# Substitution analysis of a minibinder against PilT

The target was the twitching motility protein PilT from Actinomycetota.

Target sequence: MTYLLDTHALVWALTAPEKLSARAREVITDLGNELAVSAASAWELSTKVRLGKWPEADLLLDGFAAHVRRLRAAPLAISIDDSLAAGRLAWVHRDPFDRMLVAQAASRGITIITMDRAIADYAVSTLW

Starting binder sequence: MKTEEEIEYKKILKIFKKILKENGFGNSRLIDLFETVEPEDVAEQLKVLETYLEFYEKKIKKK

The two are predicted to dock like this:
């Protein structure tokens, strides 16, 4: 199965695995599953670290691509089609990073690893 | 020149990999995750490695 890590799940897998659910940990650690990490997560992290909203993630910015490779996750670029899909979601949720993750997951038929109830309540497959 | 932290890290990693392989978790993504570490990250990455080791110890105990 292929799973898209939301930004918090990515950060916690690398820095604070006690914050992951047992189910998310099992899925993330099993090489039988493919993991994806969106460029939207890199954008979210660098933005929130710069704004002082996520200082504990600063250590991941340098060498972010290397961290994704160490995790054996596939980097997922943002396409024009992904951007159009994110903007078009019939969803009142305004966070552009969440909208991108949902759009990319929905268009690819993959499940998002997330604890975010707003994402889980939208019509997209999630796991936690 | 390796620090005491780097030496401890490699020792713990060796134990971690052995435990996983001996208990049917040789297909864990984590076996490769900790292989490379920047010297400045060793202390923090050791904490993460130990946290994952605790989780696997609990899984093994439940068998």
């Amino acid at each position: 199965m292929t799973y898209l890590l939301d930004t918090h799940a990515l950060v916690w897998a690398l820095t604070a695995p006690e914050k992951l659910s047992a189910r998310a940990r099992e899925v993330i650690t099993d090489l039988g599953n493919e993991l994806a990490v969106s460029a939207a997560s890199a954008w979210e992290l660098s933005t929130k670290v710069r704004l002082g909203k996520w200082p504990e993630a600063d250590l991941l910015l340098d060498g972010f691509a290397a961290h994704v490779r160490r995790l054996r996750a596939a980097p997922l670029a943002i396409s024009i089609d992904d951007s159009l899909a994110a903007g078009r979601l019939a969803w009142v949720h305004r966070d552009p990073f969440d909208r991108m993750l949902v759009a990319q997951a929905a268009s690819r038929g993959i499940t998002i690893i997330t604890m975010d109830r707003a994402i889980a309540d939208y019509a997209v497959s999630t796991l936690w | 020149m390796k620090t005491e932290e780097e030496i401890e890290y490699k020792k713990i990693l060796k134990i971690f990999k052995k435990i996983l392989k001996e208990n049917g978790f040789g297909n864990s993504r984590l076996i490769d995750l900790f292989e490379t570490v920047e010297p400045e990250d060793v202390a923090e990455q050791l904490k993460v490695l130990e946290t994952y080791l605790e989780f696997y110890e609990k899984k093994i105990k439940k068998k």

All structures and outcomes were computed rather than measured, so every binding effect is a prediction.

## 1. R29W

Binder Arg29, in helix 2, hydrogen-bonded to the target backbone at Ile28, Asp30, Asn33 and Leu71. It also shared a main-chain hydrogen bond with target Thr29 and lay against Thr29, Leu31, Leu35 and Leu71. When R29W was introduced, the prediction for binding was severe impairment relative to the starting design, which remained the current lead.

No reliable complex emerged. The rigid indole of tryptophan, with its single donor, probably could not replace a guanidinium group suited to reaching several backbone carbonyls at once.

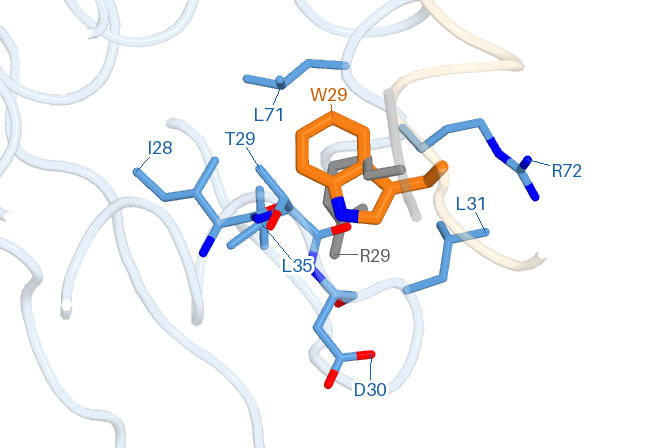
R29W is overlaid on the earlier pose near target Ile28, Asp30 and Leu71, with the old side chain gray, the new one orange and target residues blue. Dashes in these pictures mark polar contacts in a single prediction; the text counts only contacts that most of the models share.

## 2. Y52G

Binder Tyr52, in helix 3, hydrogen-bonded to the backbone of target Ala13 and rested on Pro17. With Y52G, the mutant ranked far below the current lead in predicted binding.

Its placement on the target was uncertain. Glycine removed the side chain entirely and may also have loosened the helix.

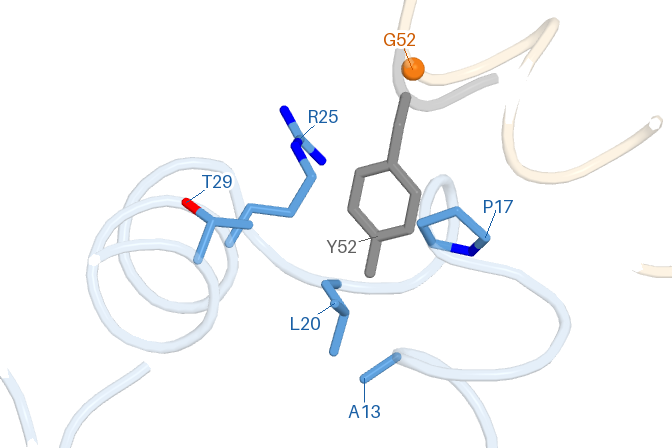
Y52G is overlaid on the earlier pose near target Ala13, Pro17 and Leu20.

## 3. V48Y, T51N and Y52H

In binder helix 3, Val48 touched target Leu14, Thr15 and Pro17. Binder Thr51 and Tyr52 also met Pro17, and the tyrosine bonded to the target backbone at Ala13. On computed assessment, V48Y, T51N and Y52H together seemed to help binding, and this mutant became the current lead.

Binder Tyr48 contacted target Thr15 and Leu60, while binder Asn51 hydrogen-bonded to the Thr15 backbone. Binder His52 kept the bond to target Ala13 and covered Leu14, Thr15 and Pro17. Elsewhere, binder Thr36 and Val37 gained contact with target Arg70, and binder Tyr56 lost its hydrogen bond to target Thr29. Compact polar side chains may have suited the accessible backbone of this target helix, but no single substitution could be credited.

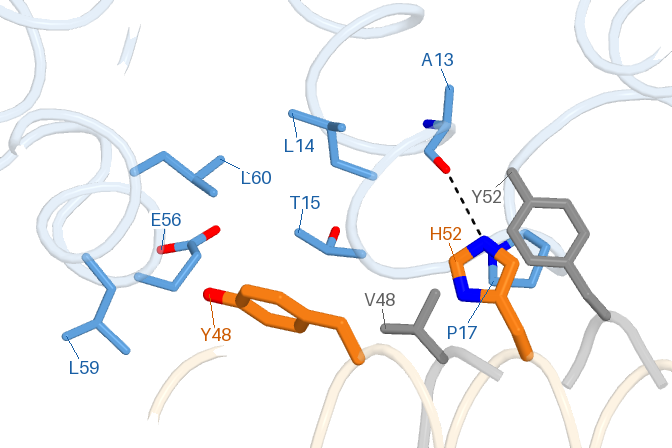
Y52H and V48Y are shown with target Ala13, Leu14, Thr15, Pro17 and Leu60.

## 4. Y48M

The newly installed binder Tyr48 lay against target Thr15 and Leu60. With Y48M, predicted binding improved, and the substitution was carried forward.

Met48 contacted target Leu14 and Thr15. Binder Asp41 gained a salt bridge to target Arg70, and binder Glu44 reached target Leu59. Binder Thr36 exchanged its packing against Arg70 for a hydrogen bond from its own backbone, while binder Asn27 and Leu33 lost their backbone bonds to target Leu31 and Arg70, respectively. Flexible methionine probably fitted this largely nonpolar patch better than a bulky ring, letting the surrounding interface resettle.

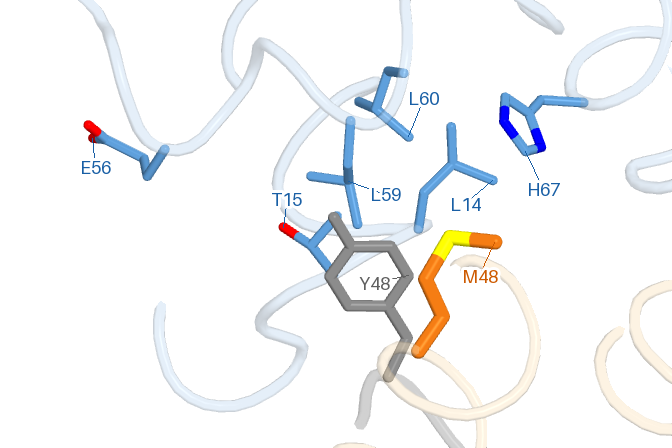
Y48M is shown with target Leu14, Thr15, Leu59, Leu60 and His67.

## 5. E38P

Glu38, in a binder loop, only grazed target Arg70. When E38P was introduced, the computed verdict was impaired binding, and the current lead was retained.

Proline made similarly marginal contact, so the contacts did not explain the loss. Its restricted backbone may have strained the loop leading into helix 3.

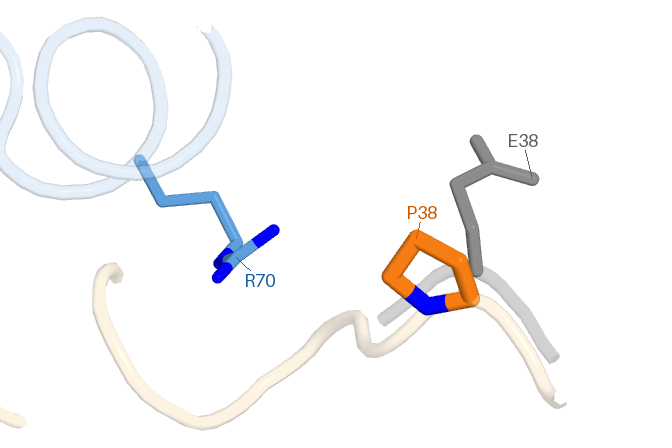
E38P is shown with target Arg70.

## 6. R29G

In the current lead, binder Arg29 bonded to the target backbone at Ile28, Asp30, Asn33, Leu71 and now Arg72. With R29G, the mutant ranked far below the current lead in modelled binding.

No dependable binding mode was found. Since both tryptophan and glycine fared badly here, the site appeared to depend on the particular reach and hydrogen-bond donors of arginine.

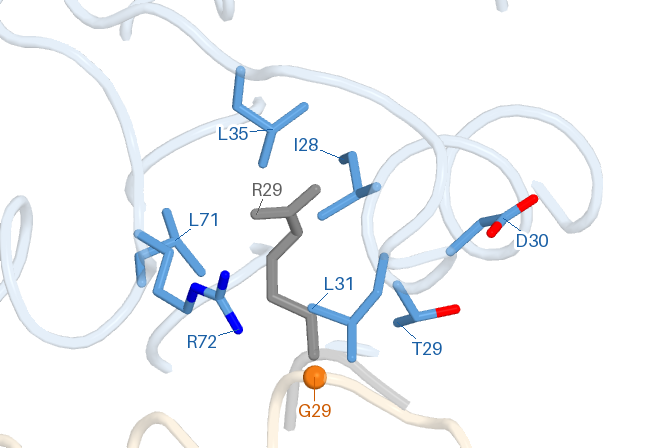
R29G is overlaid on the earlier pose near target Ile28, Asp30, Leu71 and Arg72.

## 7. L33I

Binder Leu33, in helix 2, nestled among target Leu14, Arg70 and Leu71. In the prediction, L33I seemed to hurt binding, and it was not kept.

Ile33 retained only the Leu71 contact, and binder Arg29 lost its bond to the backbone of target Arg72. Isoleucine is as large as leucine but branches closer to the main chain, which probably kept it from spanning the patch.

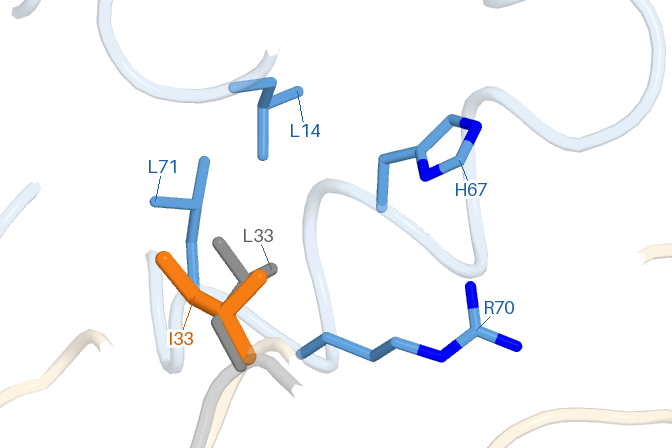
L33I is shown with target Leu14, His67, Arg70 and Leu71.

## 8. R29F, V37I and N51E

Binder Arg29 held its network of bonds to the target backbone, binder Val37 brushed target Arg70, and binder Asn51 bonded to the backbone of target Thr15. With R29F, V37I and N51E, predicted binding weakened sharply, and none was retained.

The mutant could not be positioned reliably. Phenylalanine has no side-chain donors, so loss of the arginine was a plausible cause given the earlier single substitutions, although the other changes may have contributed.

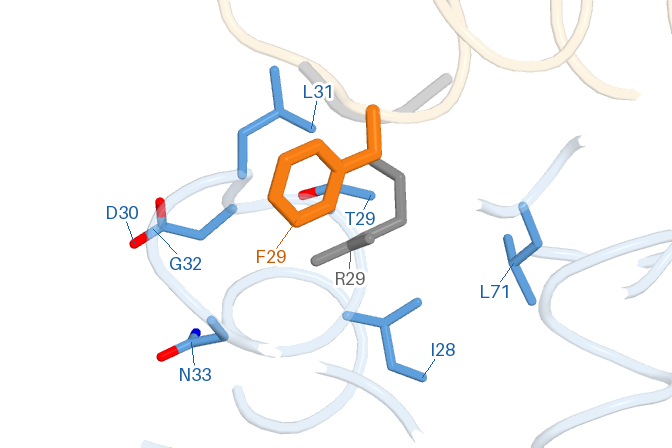
R29F is overlaid on the earlier pose near target Ile28, Asp30, Asn33 and Leu71.

## 9. L33V

Binder Leu33 bridged target Leu14, Arg70 and Leu71. When L33V was introduced, the predicted result was impairment, leaving the current lead in place.

Val33 reached only Leu71. Binder Arg29 lost its bond to target Arg72 and binder Asp32 its packing there, although binder Met48 gained contact with target Leu60. The resemblance to the isoleucine mutant suggested that this position needed the shape of leucine as well as its hydrophobicity.

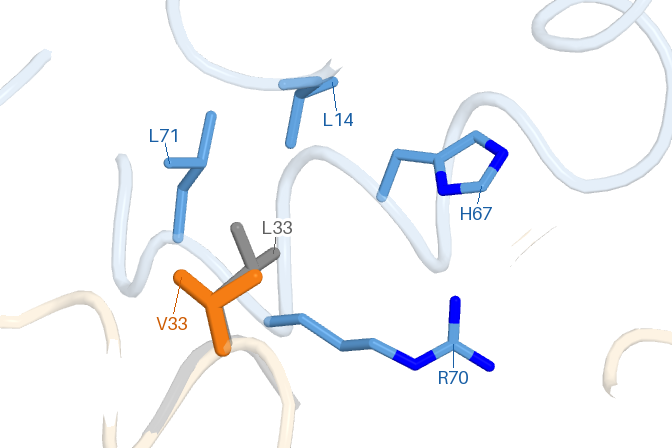
L33V is shown with target Leu14, His67, Arg70 and Leu71.

## 10. V37A

Binder loop residue Val37 made only glancing contact with target Arg70. With V37A, the mutant ranked below the current lead in expected binding and was set aside.

Ala37 remained at the fringe of Arg70. Binder Asn27 regained its main-chain bond to target Leu31, and binder Thr36 again leaned on Arg70. These gains did not account for the decline; valine may instead have supported the shape of the loop.

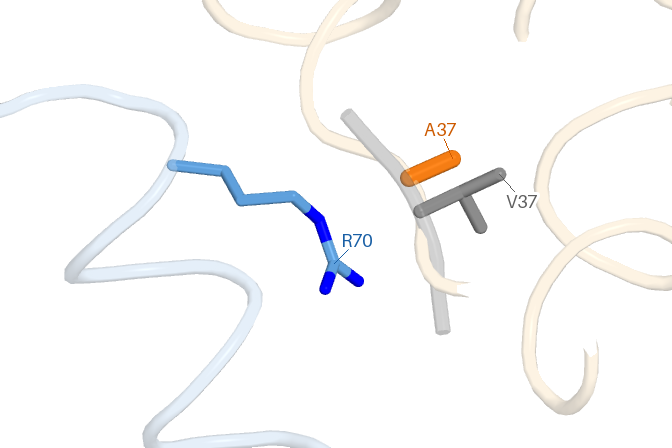
V37A is shown with target Arg70.

## 11. D32S

Binder Asp32, in helix 2, lay against target Arg72 and formed a salt bridge with it. As modelled, D32S seemed neutral for binding, and the current lead kept its aspartate.

Ser32 still touched Arg72 and added a hydrogen bond to the backbone of target Arg70. Either this bond offset the lost charge pair, or the salt bridge contributed little.

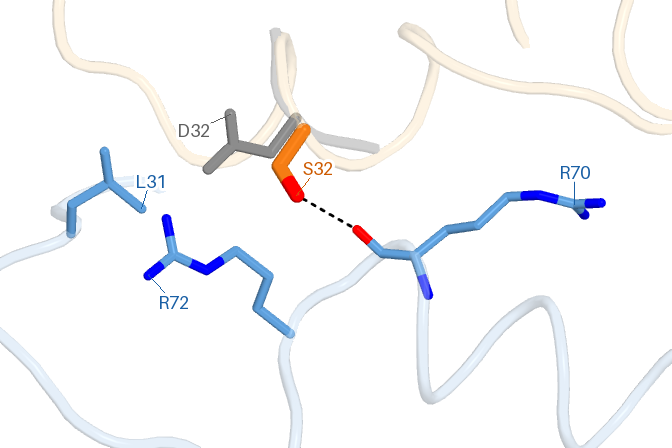
D32S is shown with target Leu31, Arg70 and Arg72.

## 12. D41N

Binder Asp41, in helix 3, formed a salt bridge with target Arg70. With D41N, predicted binding held about steady, and the substitution was not adopted.

Asn41 only skirted target Asp62, Gly63 and Arg70, while binder Glu38 gained a salt bridge to target Arg69. One charge pair may have compensated for the other.

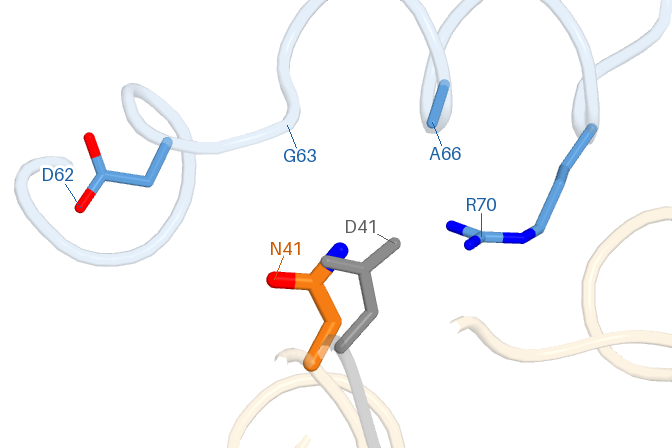
D41N is shown with target Asp62, Gly63, Ala66 and Arg70.

## 13. L33T, T36Q and M48V

Binder Leu33 contacted target Leu14, Arg70 and Leu71, the backbone of binder Thr36 bonded to Arg70, and binder Met48 covered target Leu14 and Thr15. When L33T, T36Q and M48V were introduced, the computed verdict was severe impairment, and the mutant was dropped.

No trustworthy arrangement of the complex was obtained. Short, beta-branched residues at binder positions 33 and 48 may have left target Leu14 poorly covered, but the individual effects were not separated.

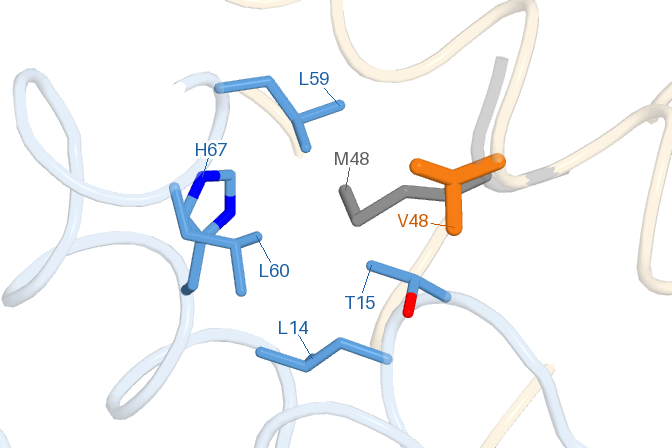
M48V is overlaid on the earlier pose near target Leu14, Thr15 and His67.

## 14. T36D, E44I and H52R

Binder Thr36 bonded through its backbone to target Arg70, and binder Glu44 touched target Leu59. Binder His52 bonded to target Ala13 while resting on Leu14 and Pro17. With T36D, E44I and H52R, the mutant ranked far below the current lead in predicted binding.

Its binding mode was unresolved. A long, charged arginine may have fitted poorly in the histidine site, though either accompanying substitution could also have been responsible.

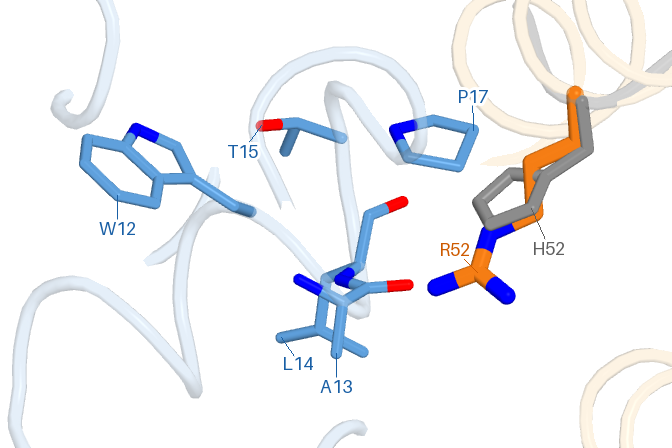
H52R is overlaid on the earlier pose near target Trp12, Ala13, Leu14 and Pro17.

## 15. L30F

Binder Leu30, in helix 2, lay against target Thr29. On computed assessment, L30F seemed to help binding, and this mutant became the current lead.

Phe30 kept that contact and extended to target Ala13, Pro17, Arg25 and Ile28, while binder Arg29 also gained packing against Ile28. The ring probably filled space between target helices that leucine had left open.

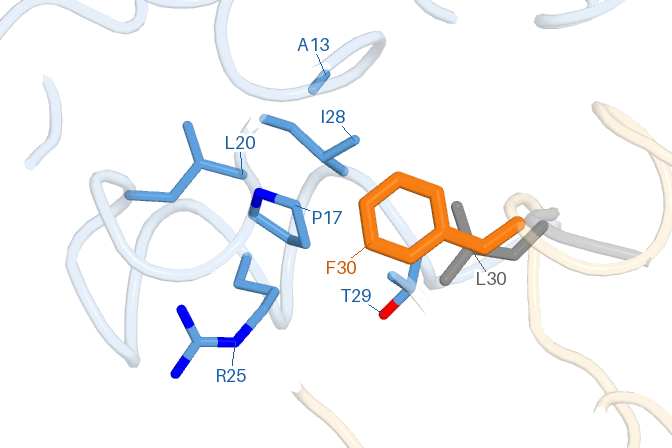
L30F is shown with target Ala13, Pro17, Arg25, Ile28 and Thr29.

## 16. N51Y

Binder Asn51 hydrogen-bonded to the backbone of target Thr15. With N51Y, modelled binding weakened, and asparagine was retained.

Tyr51 touched Thr15 without that bond, and binder Phe30 lost contact with target Pro17. The short amide apparently placed a donor where the longer phenol could not.

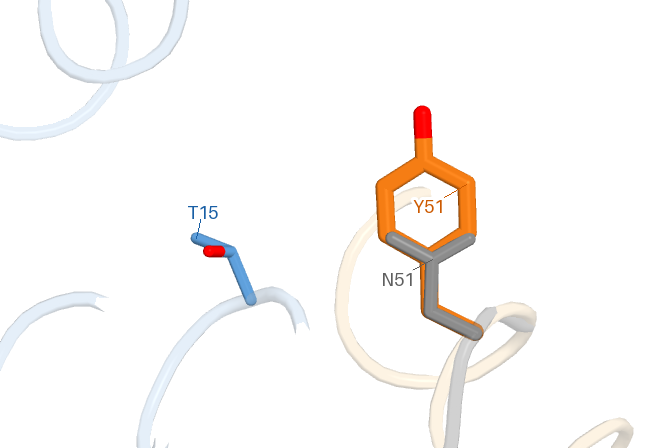
N51Y is shown with target Thr15.

## 17. S28L, F30I and F55Y

Binder loop residue Ser28 lightly contacted target Thr29 and Leu31, and binder Phe30 spanned target Ala13, Pro17, Arg25, Ile28 and Thr29. Binder Phe55, in helix 3, covered target Pro17, Glu18 and Arg25. When S28L, F30I and F55Y were introduced, the prediction was a large impairment, and none was carried forward.

Leu28 settled against target Thr29, which Ile30 scarcely reached. Tyr55 kept the earlier ring contacts and added a hydrogen bond to target Arg25. Binder His52 traded packing against target Leu14 for a bond to its backbone, and binder Arg29 lost its packing against target Ile28. Loss of the Phe30 ring likely outweighed the gains, although F30I was not tested alone.

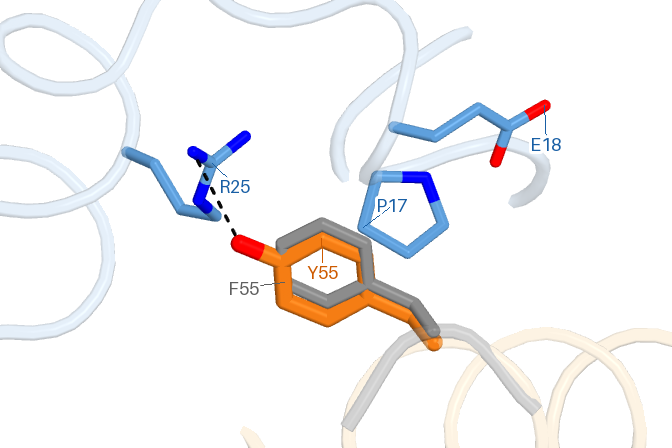
F55Y is shown with target Pro17, Glu18 and Arg25.

## 18. H52Y

Binder His52 bonded to the backbone of target Ala13 and lay against Leu14 and Pro17. With H52Y, which restored the starting residue, the mutant ranked far below the current lead in computed binding.

No reliable complex was predicted, so no contacts were available to explain the result. Tyrosine had been accommodated in the starting design, suggesting that its fit depended on its neighbours. It may now have competed for space with binder Phe30, which also contacted target Ala13 and Pro17.

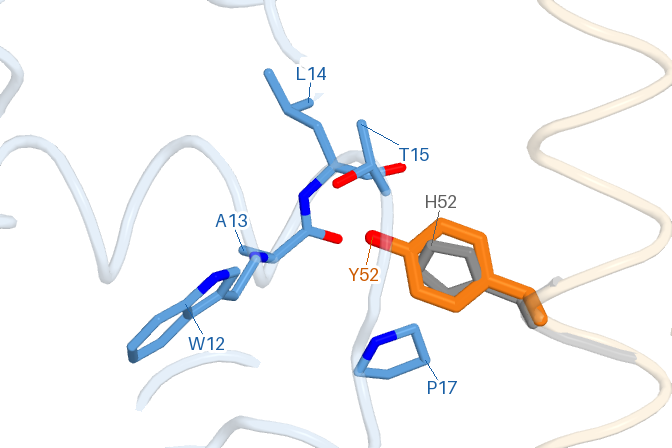
H52Y is overlaid on the earlier pose near target Ala13, Leu14 and Pro17.

## 19. E5L

Binder Glu5, in helix 1, had no persistent contact with the target. In the prediction, E5L seemed neutral for binding, and the current lead was unchanged.

Leu5 likewise made no lasting contact, consistent with a position outside the interface.

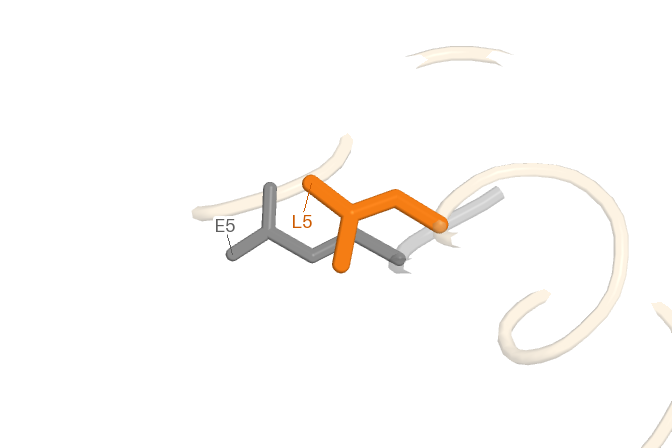
E5L is shown with no target residue close enough to be drawn.

## Final design and interface preferences

The best design was mutant 15, which carried L30F, V48M, T51N and Y52H relative to the start. Its predicted binding was far better than that of the starting design, and its interface was modelled with confidence.

Final binder sequence: MKTEEEIEYKKILKIFKKILKENGFGNSRFIDLFETVEPEDVAEQLKMLENHLEFYEKKIKKK

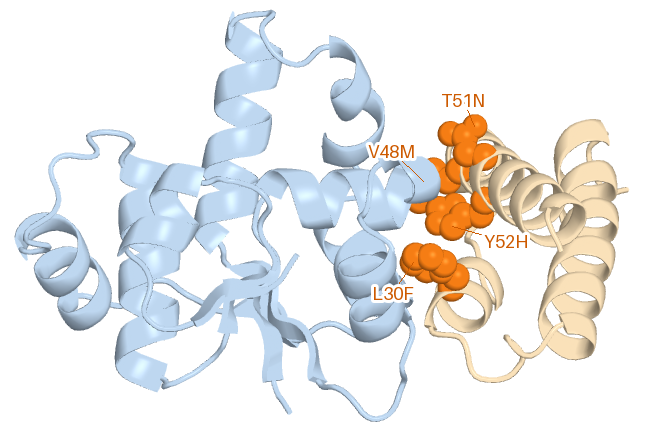
The final complex is shown with the target pale blue, the binder pale orange and the side chains that differ from the start as orange spheres.

In binder helix 2, the predictions favored arginine at position 29 to bond with the target backbone around Ile28, Asp30, Asn33, Leu71 and Arg72. They favored a phenylalanine ring at position 30 to reach from target Thr29 to Ala13 and Pro17, and leucine at position 33 to span target Leu14, Arg70 and Leu71. In helix 3, they favored flexible, nonpolar methionine at position 48 over target Leu14, with asparagine at 51 and histidine at 52 as compact partners for the target backbone at Thr15 and Ala13.

The salt bridges of binder Asp32 and Asp41 were individually replaceable. The predictions argued against replacing binder Arg29, placing beta-branched residues at position 33, or using tyrosine at 51 or 52 in the final setting. They also disfavored alanine at 37 and proline at 38, even though these binder loop positions made little contact with the target.